A nanobody against a NifU family protein, step by step

The starting design is a nanobody (VHH) that lays its long third binding loop, CDR3, against the helices and a nearby loop of its target, a NifU family protein from Actinomycetes. All structures and binding effects described here come from computation, not measurement.

Target: MSSPAAESAVLDGAFEKFRELMASDGYALNWSLTGRNRVVVEIVAGADACADCLVPLPVMEEVMSDALERTPYTLDHVVLPGGT

Starting nanobody, numbered sequentially rather than by an antibody scheme: EVQLVESGGGVVQPGGSLRLSCAASGFTFSDYTMSWVRQAPGKGPEWVSSISGGDGLALYADSVKGRFTISRDNSKNTLYLQMNSLRPEDTALYYCARDKRPNPFGVGPEHFDHSSQGTLVTVSS

The two are predicted to dock like this:
Amino acid sequence: MSSPAAESAVLDGAFEKFRELMASDGYALNWSLTGRNRVVVEIVAGADACADCLVPLPVMEEVMSDALERTPYTLDHVVLPGGT
Amino acid sequence: EVQLVESGGGVVQPGGSLRLSCAASGFTFSDYTMSWVRQAPGKGPEWVSSISGGDGLALYADSVKGRFTISRDNSKNTLYLQMNSLRPEDTALYYCARDKRPNPFGVGPEHFDHSSQGTLVTVSS
């Protein structure tokens, strides 16, 4: 029942608002699957974006996990710019 | 001229509640992410909470999650912070700030282009 296109649509829909907000400030939000239903979210700072100006990792992880709450997916972790 | 004027501070016992207000003028309030920041005696500024202008996405520091609720009333150009289950470590000068960027996930001091003077919240027995 789950196709790659259907999985992408669910995950893109779950993160769409955050991706738009991040893009307005020069950050890209990317997601990838690391297991059957586990999702990694990576935030990448563009050349002009401040790499250490985002909310703390635990705050970011809570928000991304909440975004997946009504999906069959679970957050694995978030990667912030600069790996911290 | 952009102005932010806060109110609602005071002295409260541990476990008590306070509601802070921040009245905004001089700009299109609904377009901006707004934040609460606090500064305890002898410490630097600490981000507390933010709320986006569009969908009202609210973010909280871990230290206040579950106890504080940020909200806004765009028809009154007013930002609120409901503080419940207050602890002595919440004692600080609280001020509101306007974020110059629409991204509510950005919280460093270089994101804020205007801030209020602050209202003192003291939590003590």

The nanobody's Phe105 sits among the target's Phe18, Met22, Met60 and Val63, while its Asn103 hydrogen bonds to target Asp25. The backbones of nanobody Phe105 and Val107 pair with those of target Val55 and Cys53, respectively. Outside CDR3, nanobody Trp47 rests on target Val55 and Val59, and nanobody Asp55 and Lys65 form salt bridges with target Lys17 and Glu62.

Each step mutates the best nanobody so far, called the template, and is compared with it.

The first step, F105V, puts valine in place of the ring lying in the target's hydrophobic patch. The variant is expected to be a much weaker binder. It has no reliable pose, probably because valine is too short to fill the patch.

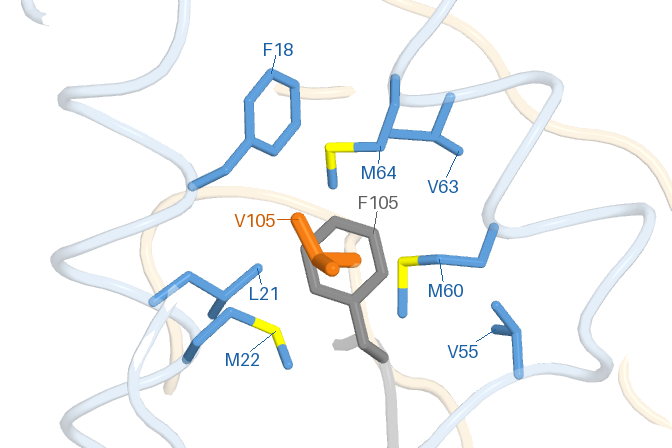
F105V near target Phe18, Met22, Met60 and Val63, with the old side chain gray, the new one orange and target residues blue. These views use one predicted model apiece and draw its polar contacts as dashes; the description keeps to bonds found in a majority of the models.

G106S adds a side chain to nanobody Gly106, which only grazes target Cys53 and Leu54. Predicted binding is about the same, so the template stays. The serine hydrogen bonds to target Asp25, but this may only repay the cost of taking both groups out of water.

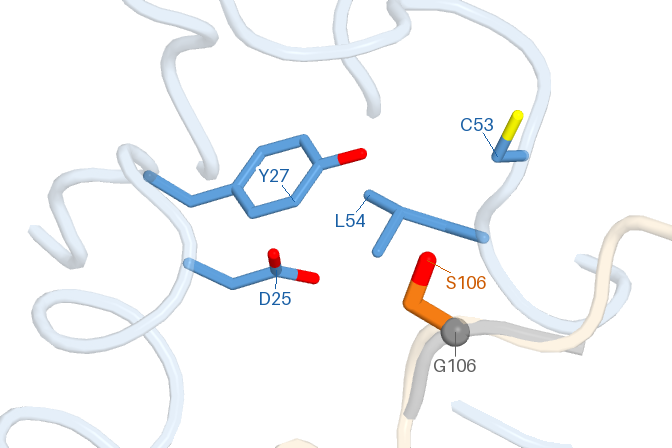
G106S with target Asp25, Tyr27, Cys53 and Leu54.

E110L replaces a glutamate that lies against target Cys53. A far weaker binder is expected. The variant cannot be placed with confidence, and that contact alone does not explain why; the glutamate may help shape CDR3.

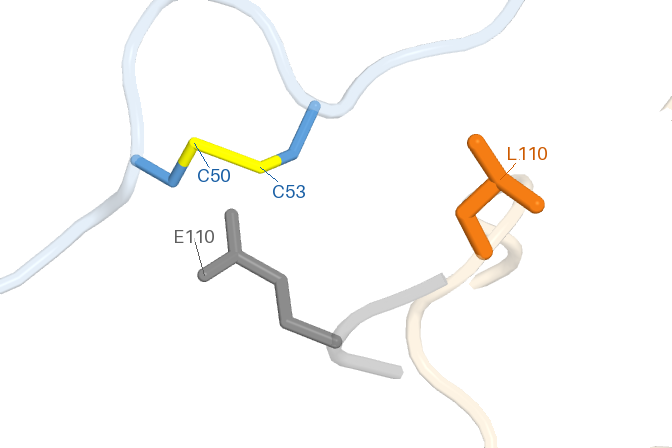
E110L, laid onto the template's pose, beside target Cys50 and Cys53.

R101S removes an arginine that forms a salt bridge with target Asp25. This design is expected to be a stronger binder and becomes the template. Its Ser101 still touches the aspartate and hydrogen bonds to it, perhaps at less cost than holding a long, flexible side chain still.

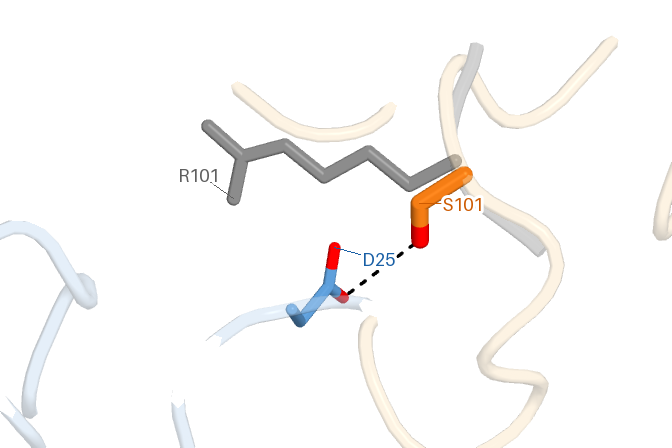
R101S beside target Asp25.

F105W enlarges the ring that contacts target Phe18, Met22, Met60, Val63 and, in this template, Met64. The result is expected to be a much weaker binder, and no convincing pose emerges. With valine also disfavored, the patch seems to select for size and shape as well as hydrophobicity.

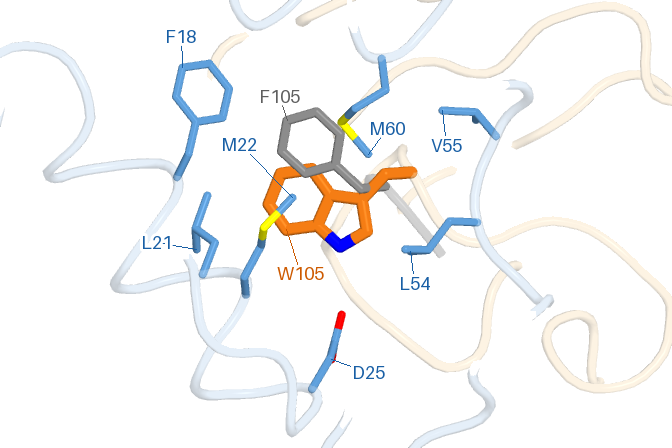
F105W among target Phe18, Leu21, Met22, Val55 and Met60.

P102N changes a proline resting on target Ser24. The prediction is a stronger binder, and the mutation joins R101S in the template. The asparagine only brushes target Leu21 and Ser24, and nanobody Asn103 loses touch with target Met22. Contacts do not explain the gain, which may come from freeing the backbone of proline's constraint.

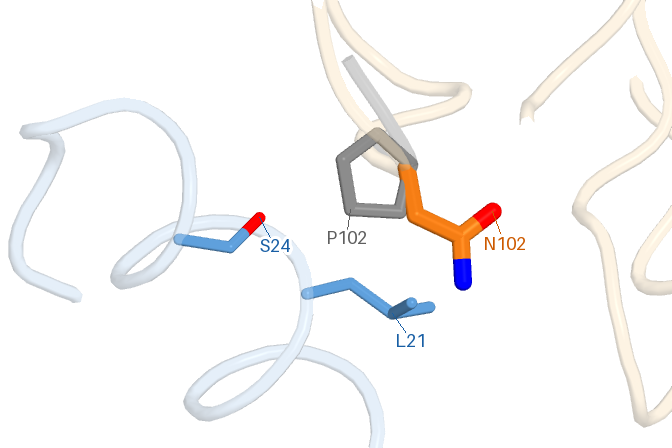
P102N near target Leu21 and Ser24.

N103W/P104V alters two neighbors that both touch target Leu21, with the asparagine also hydrogen bonding to target Asp25. Together they are expected to give a far weaker binder. There is no dependable pose to inspect, and the loss cannot be assigned to either mutation from this step.

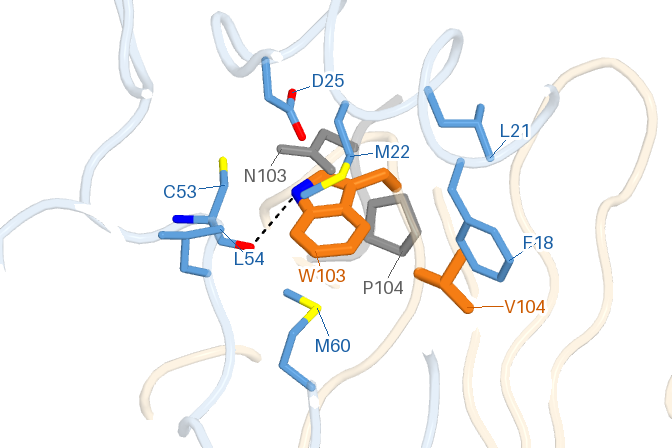
N103W/P104V with target Phe18, Leu21, Met22 and Asp25.

N103W alone replaces the asparagine at target Leu21 and Asp25 while leaving the proline. It is expected to be a much weaker binder, again without a settled pose. Tryptophan is therefore enough to do the damage, plausibly by crowding the site and breaking the hydrogen bond.

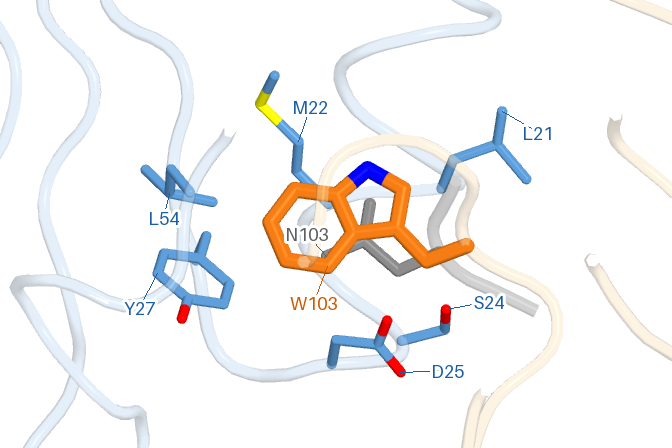
N103W near target Leu21, Met22, Asp25 and Tyr27.

L59E moves outside CDR3, to a leucine that leans on target Val63. Here the expectation is a far weaker binder. No trustworthy pose results, but a negative charge is likely to be costly beside a nonpolar surface that offers it no partner.

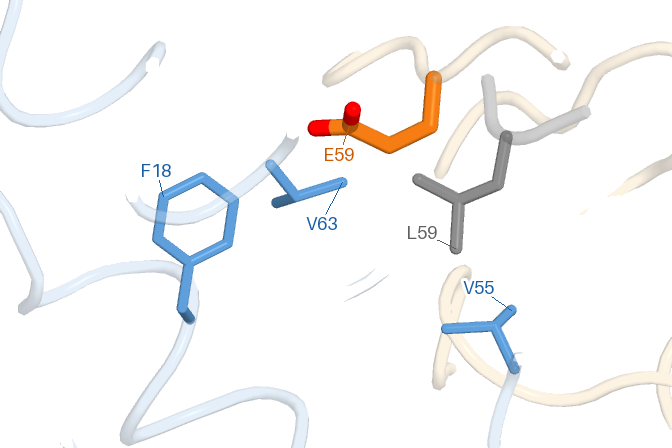
L59E with target Phe18, Val55 and Val63.

L57I/N103G changes a leucine on target Phe18 and strips away the side chain bonded to target Asp25. The pair is expected to make a much weaker binder. The isoleucine touches target Lys17 instead, and the glycine hardly reaches target Leu21, Ser24 or Asp25. Nanobody His111 also trades its hydrogen bond to target Asp25 for one to target Tyr27. Lost bonding to the aspartate is a plausible cause, though neither mutation is isolated.

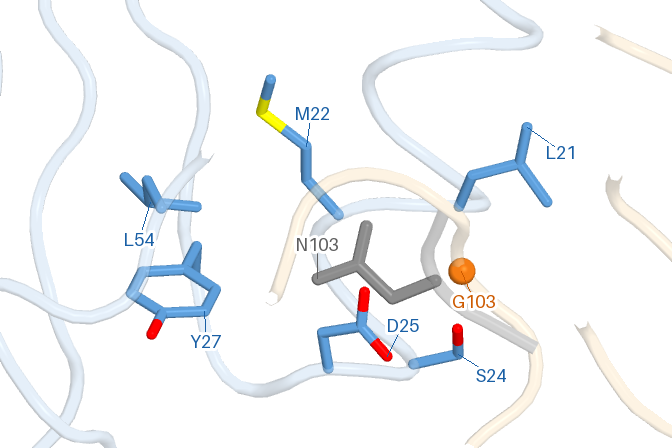
N103G near target Leu21, Ser24, Asp25 and Tyr27.

N103E swaps the amide that bonds to target Asp25 for a longer, acidic side chain. A much weaker binder is expected, and its placement is uncertain. Charged glutamate cannot donate that hydrogen bond and probably repels the aspartate. Taken with tryptophan and glycine, this suggests the position needs a compact hydrogen bond donor.

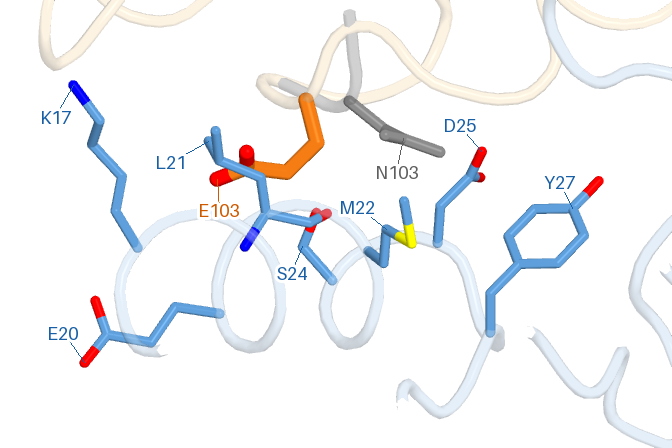
N103E, laid onto the template's pose, near target Leu21, Met22 and Asp25.

P104L/G106A replaces the proline on target Leu21 and the glycine that skims target Cys53 and Leu54. This variant is expected to be a weaker binder. The new leucine leaves target Leu21 and scarcely meets target Val55, the alanine adds only faint contacts, and nanobody His111 loses its bond to target Asp25. Either mutation could have altered the loop's turn.

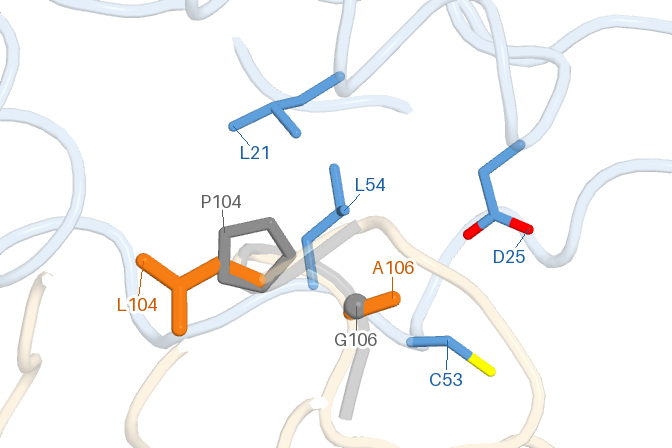
P104L/G106A with target Leu21, Asp25, Cys53 and Leu54.

T33I/A58T changes two nanobody residues that have no steady contact with the target. The combination is expected to be a stronger binder, and both mutations enter the template. Neither new residue makes a steady contact either, yet the interface shifts. Nanobody Gly108 gains a backbone hydrogen bond with target Cys53, while nanobody Asn103 and Glu110 reach target Met22 and Cys50. Some contacts lapse, including nanobody Leu57 on target Phe18 and the hydrogen bond from nanobody Ser101 to target Asp25. The benefit is presumably indirect, through how the loops sit.

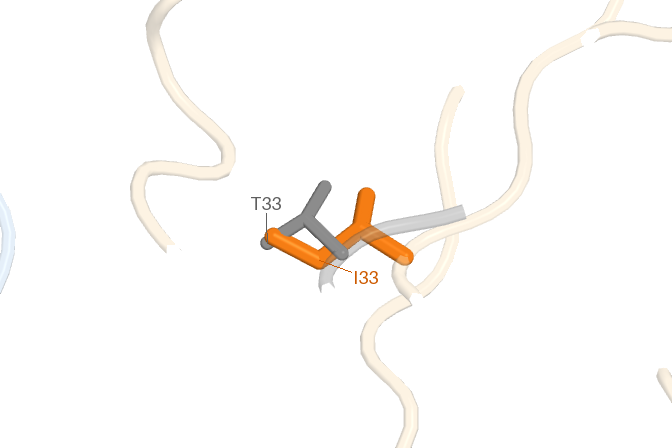
T33I, with no target residue close enough to be drawn.

I33T/G106I restores threonine at the noncontacting position and replaces the glycine lying lightly against target Asp25, Cys53 and Leu54. The design is expected to be a weaker binder. Its Ile106 presses on target Asp25, Tyr27 and Cys53, but nanobody Asn103, Pro104 and Glu110 lose their respective contacts with target Met22, Leu21 and Cys50. This step cannot separate the two effects.

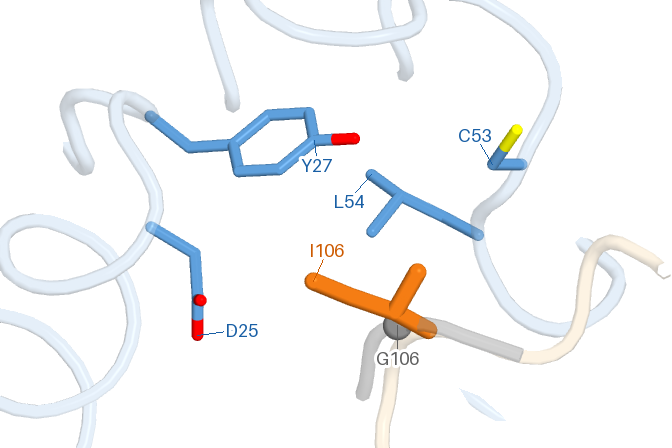
G106I among target Asp25, Tyr27, Cys53 and Leu54.

G106I by itself replaces the same lightly contacting glycine while keeping nanobody Ile33. A weaker binder is expected. The new side chain meets target Asp25 and Tyr27, and the same neighboring contacts disappear. Since serine is tolerated here in the starting design, the likely problem is a bulky, branched side chain displacing the loop.

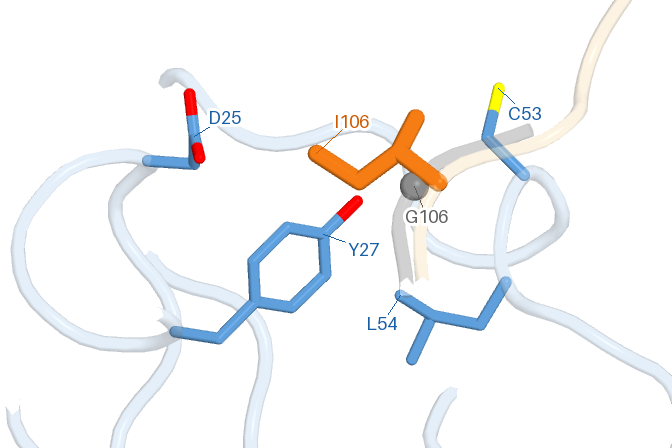
G106I beside target Asp25, Tyr27, Cys53 and Leu54.

I33T alone removes an isoleucine with no steady target contact and keeps nanobody Thr58. This reversion is expected to be a weaker binder. Nanobody Asp55, Leu57 and Leu59 gain contacts, but those recently gained by its Asn103, Gly108 and Glu110 vanish. Its Ile33 thus contributes, probably by supporting CDR3, while the value of Thr58 remains unresolved.

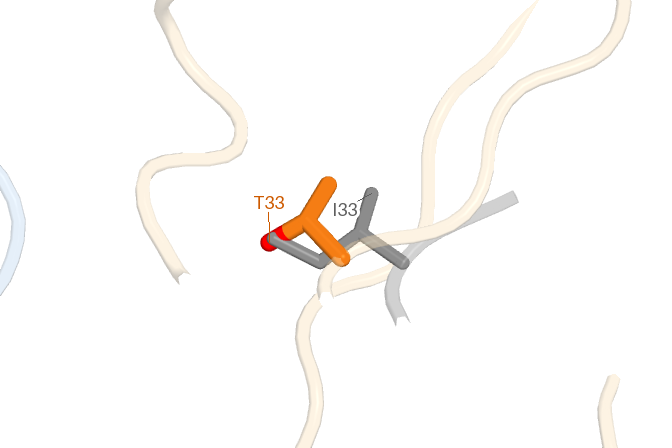
I33T, with no target residue near enough to show.

N103W is now made in the current template, where the asparagine touches target Leu21, Met22 and Asp25 and hydrogen bonds to the aspartate. The variant is expected to be a far weaker binder and lacks a credible pose. The changes elsewhere have apparently not made this site any more suitable for tryptophan.

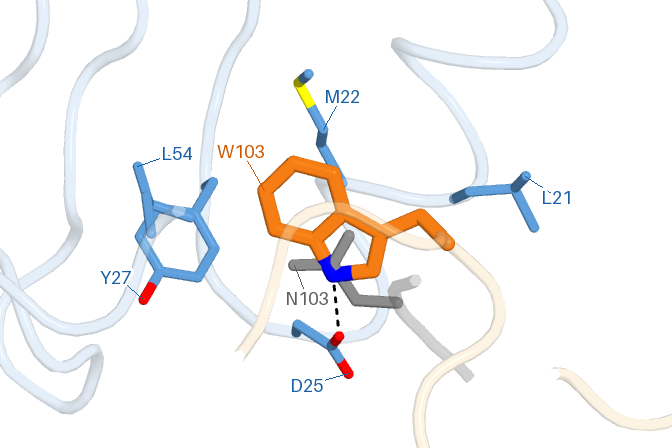
N103W with target Leu21, Met22, Asp25, Tyr27 and Leu54.

The best design of the series carries T33I/A58T/R101S/P102N. It is expected to be a much stronger binder than the start, and its interface is predicted with moderate confidence.

Final nanobody: EVQLVESGGGVVQPGGSLRLSCAASGFTFSDYIMSWVRQAPGKGPEWVSSISGGDGLTLYADSVKGRFTISRDNSKNTLYLQMNSLRPEDTALYYCARDKSNNPFGVGPEHFDHSSQGTLVTVSS

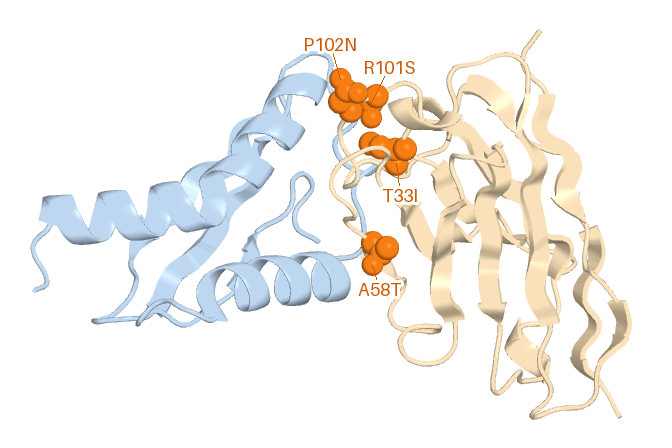
The final complex, with the target pale blue, the nanobody pale orange and side chains that differ from the start as orange spheres.

Against this target, the predictions favor a CDR3 that fits closely. In the nanobody, that means phenylalanine at 105 for the hydrophobic patch, asparagine at 103 for target Asp25, and glutamate at 110 beside target Cys50 and Cys53. Proline at 104 and a small residue at 106, glycine or serine, appear to suit a turn that lets nanobody residues 105, 107 and 108 pair with the target's backbone. Nanobody Trp47, Lys65 and His111 add packing, a salt bridge and a hydrogen bond, though none is varied here.

Around that core, the predictions favor small polar residues at nanobody positions 101 and 102, serine and asparagine, and isoleucine at 33 behind the interface. They disfavor resizing the side chain at 105, bulk at 103 or 106, negative charge at 59 or 103, and leucine at 110. Added contacts do not by themselves mean stronger predicted binding, and the favored mutations seem to help the existing anchors sit well.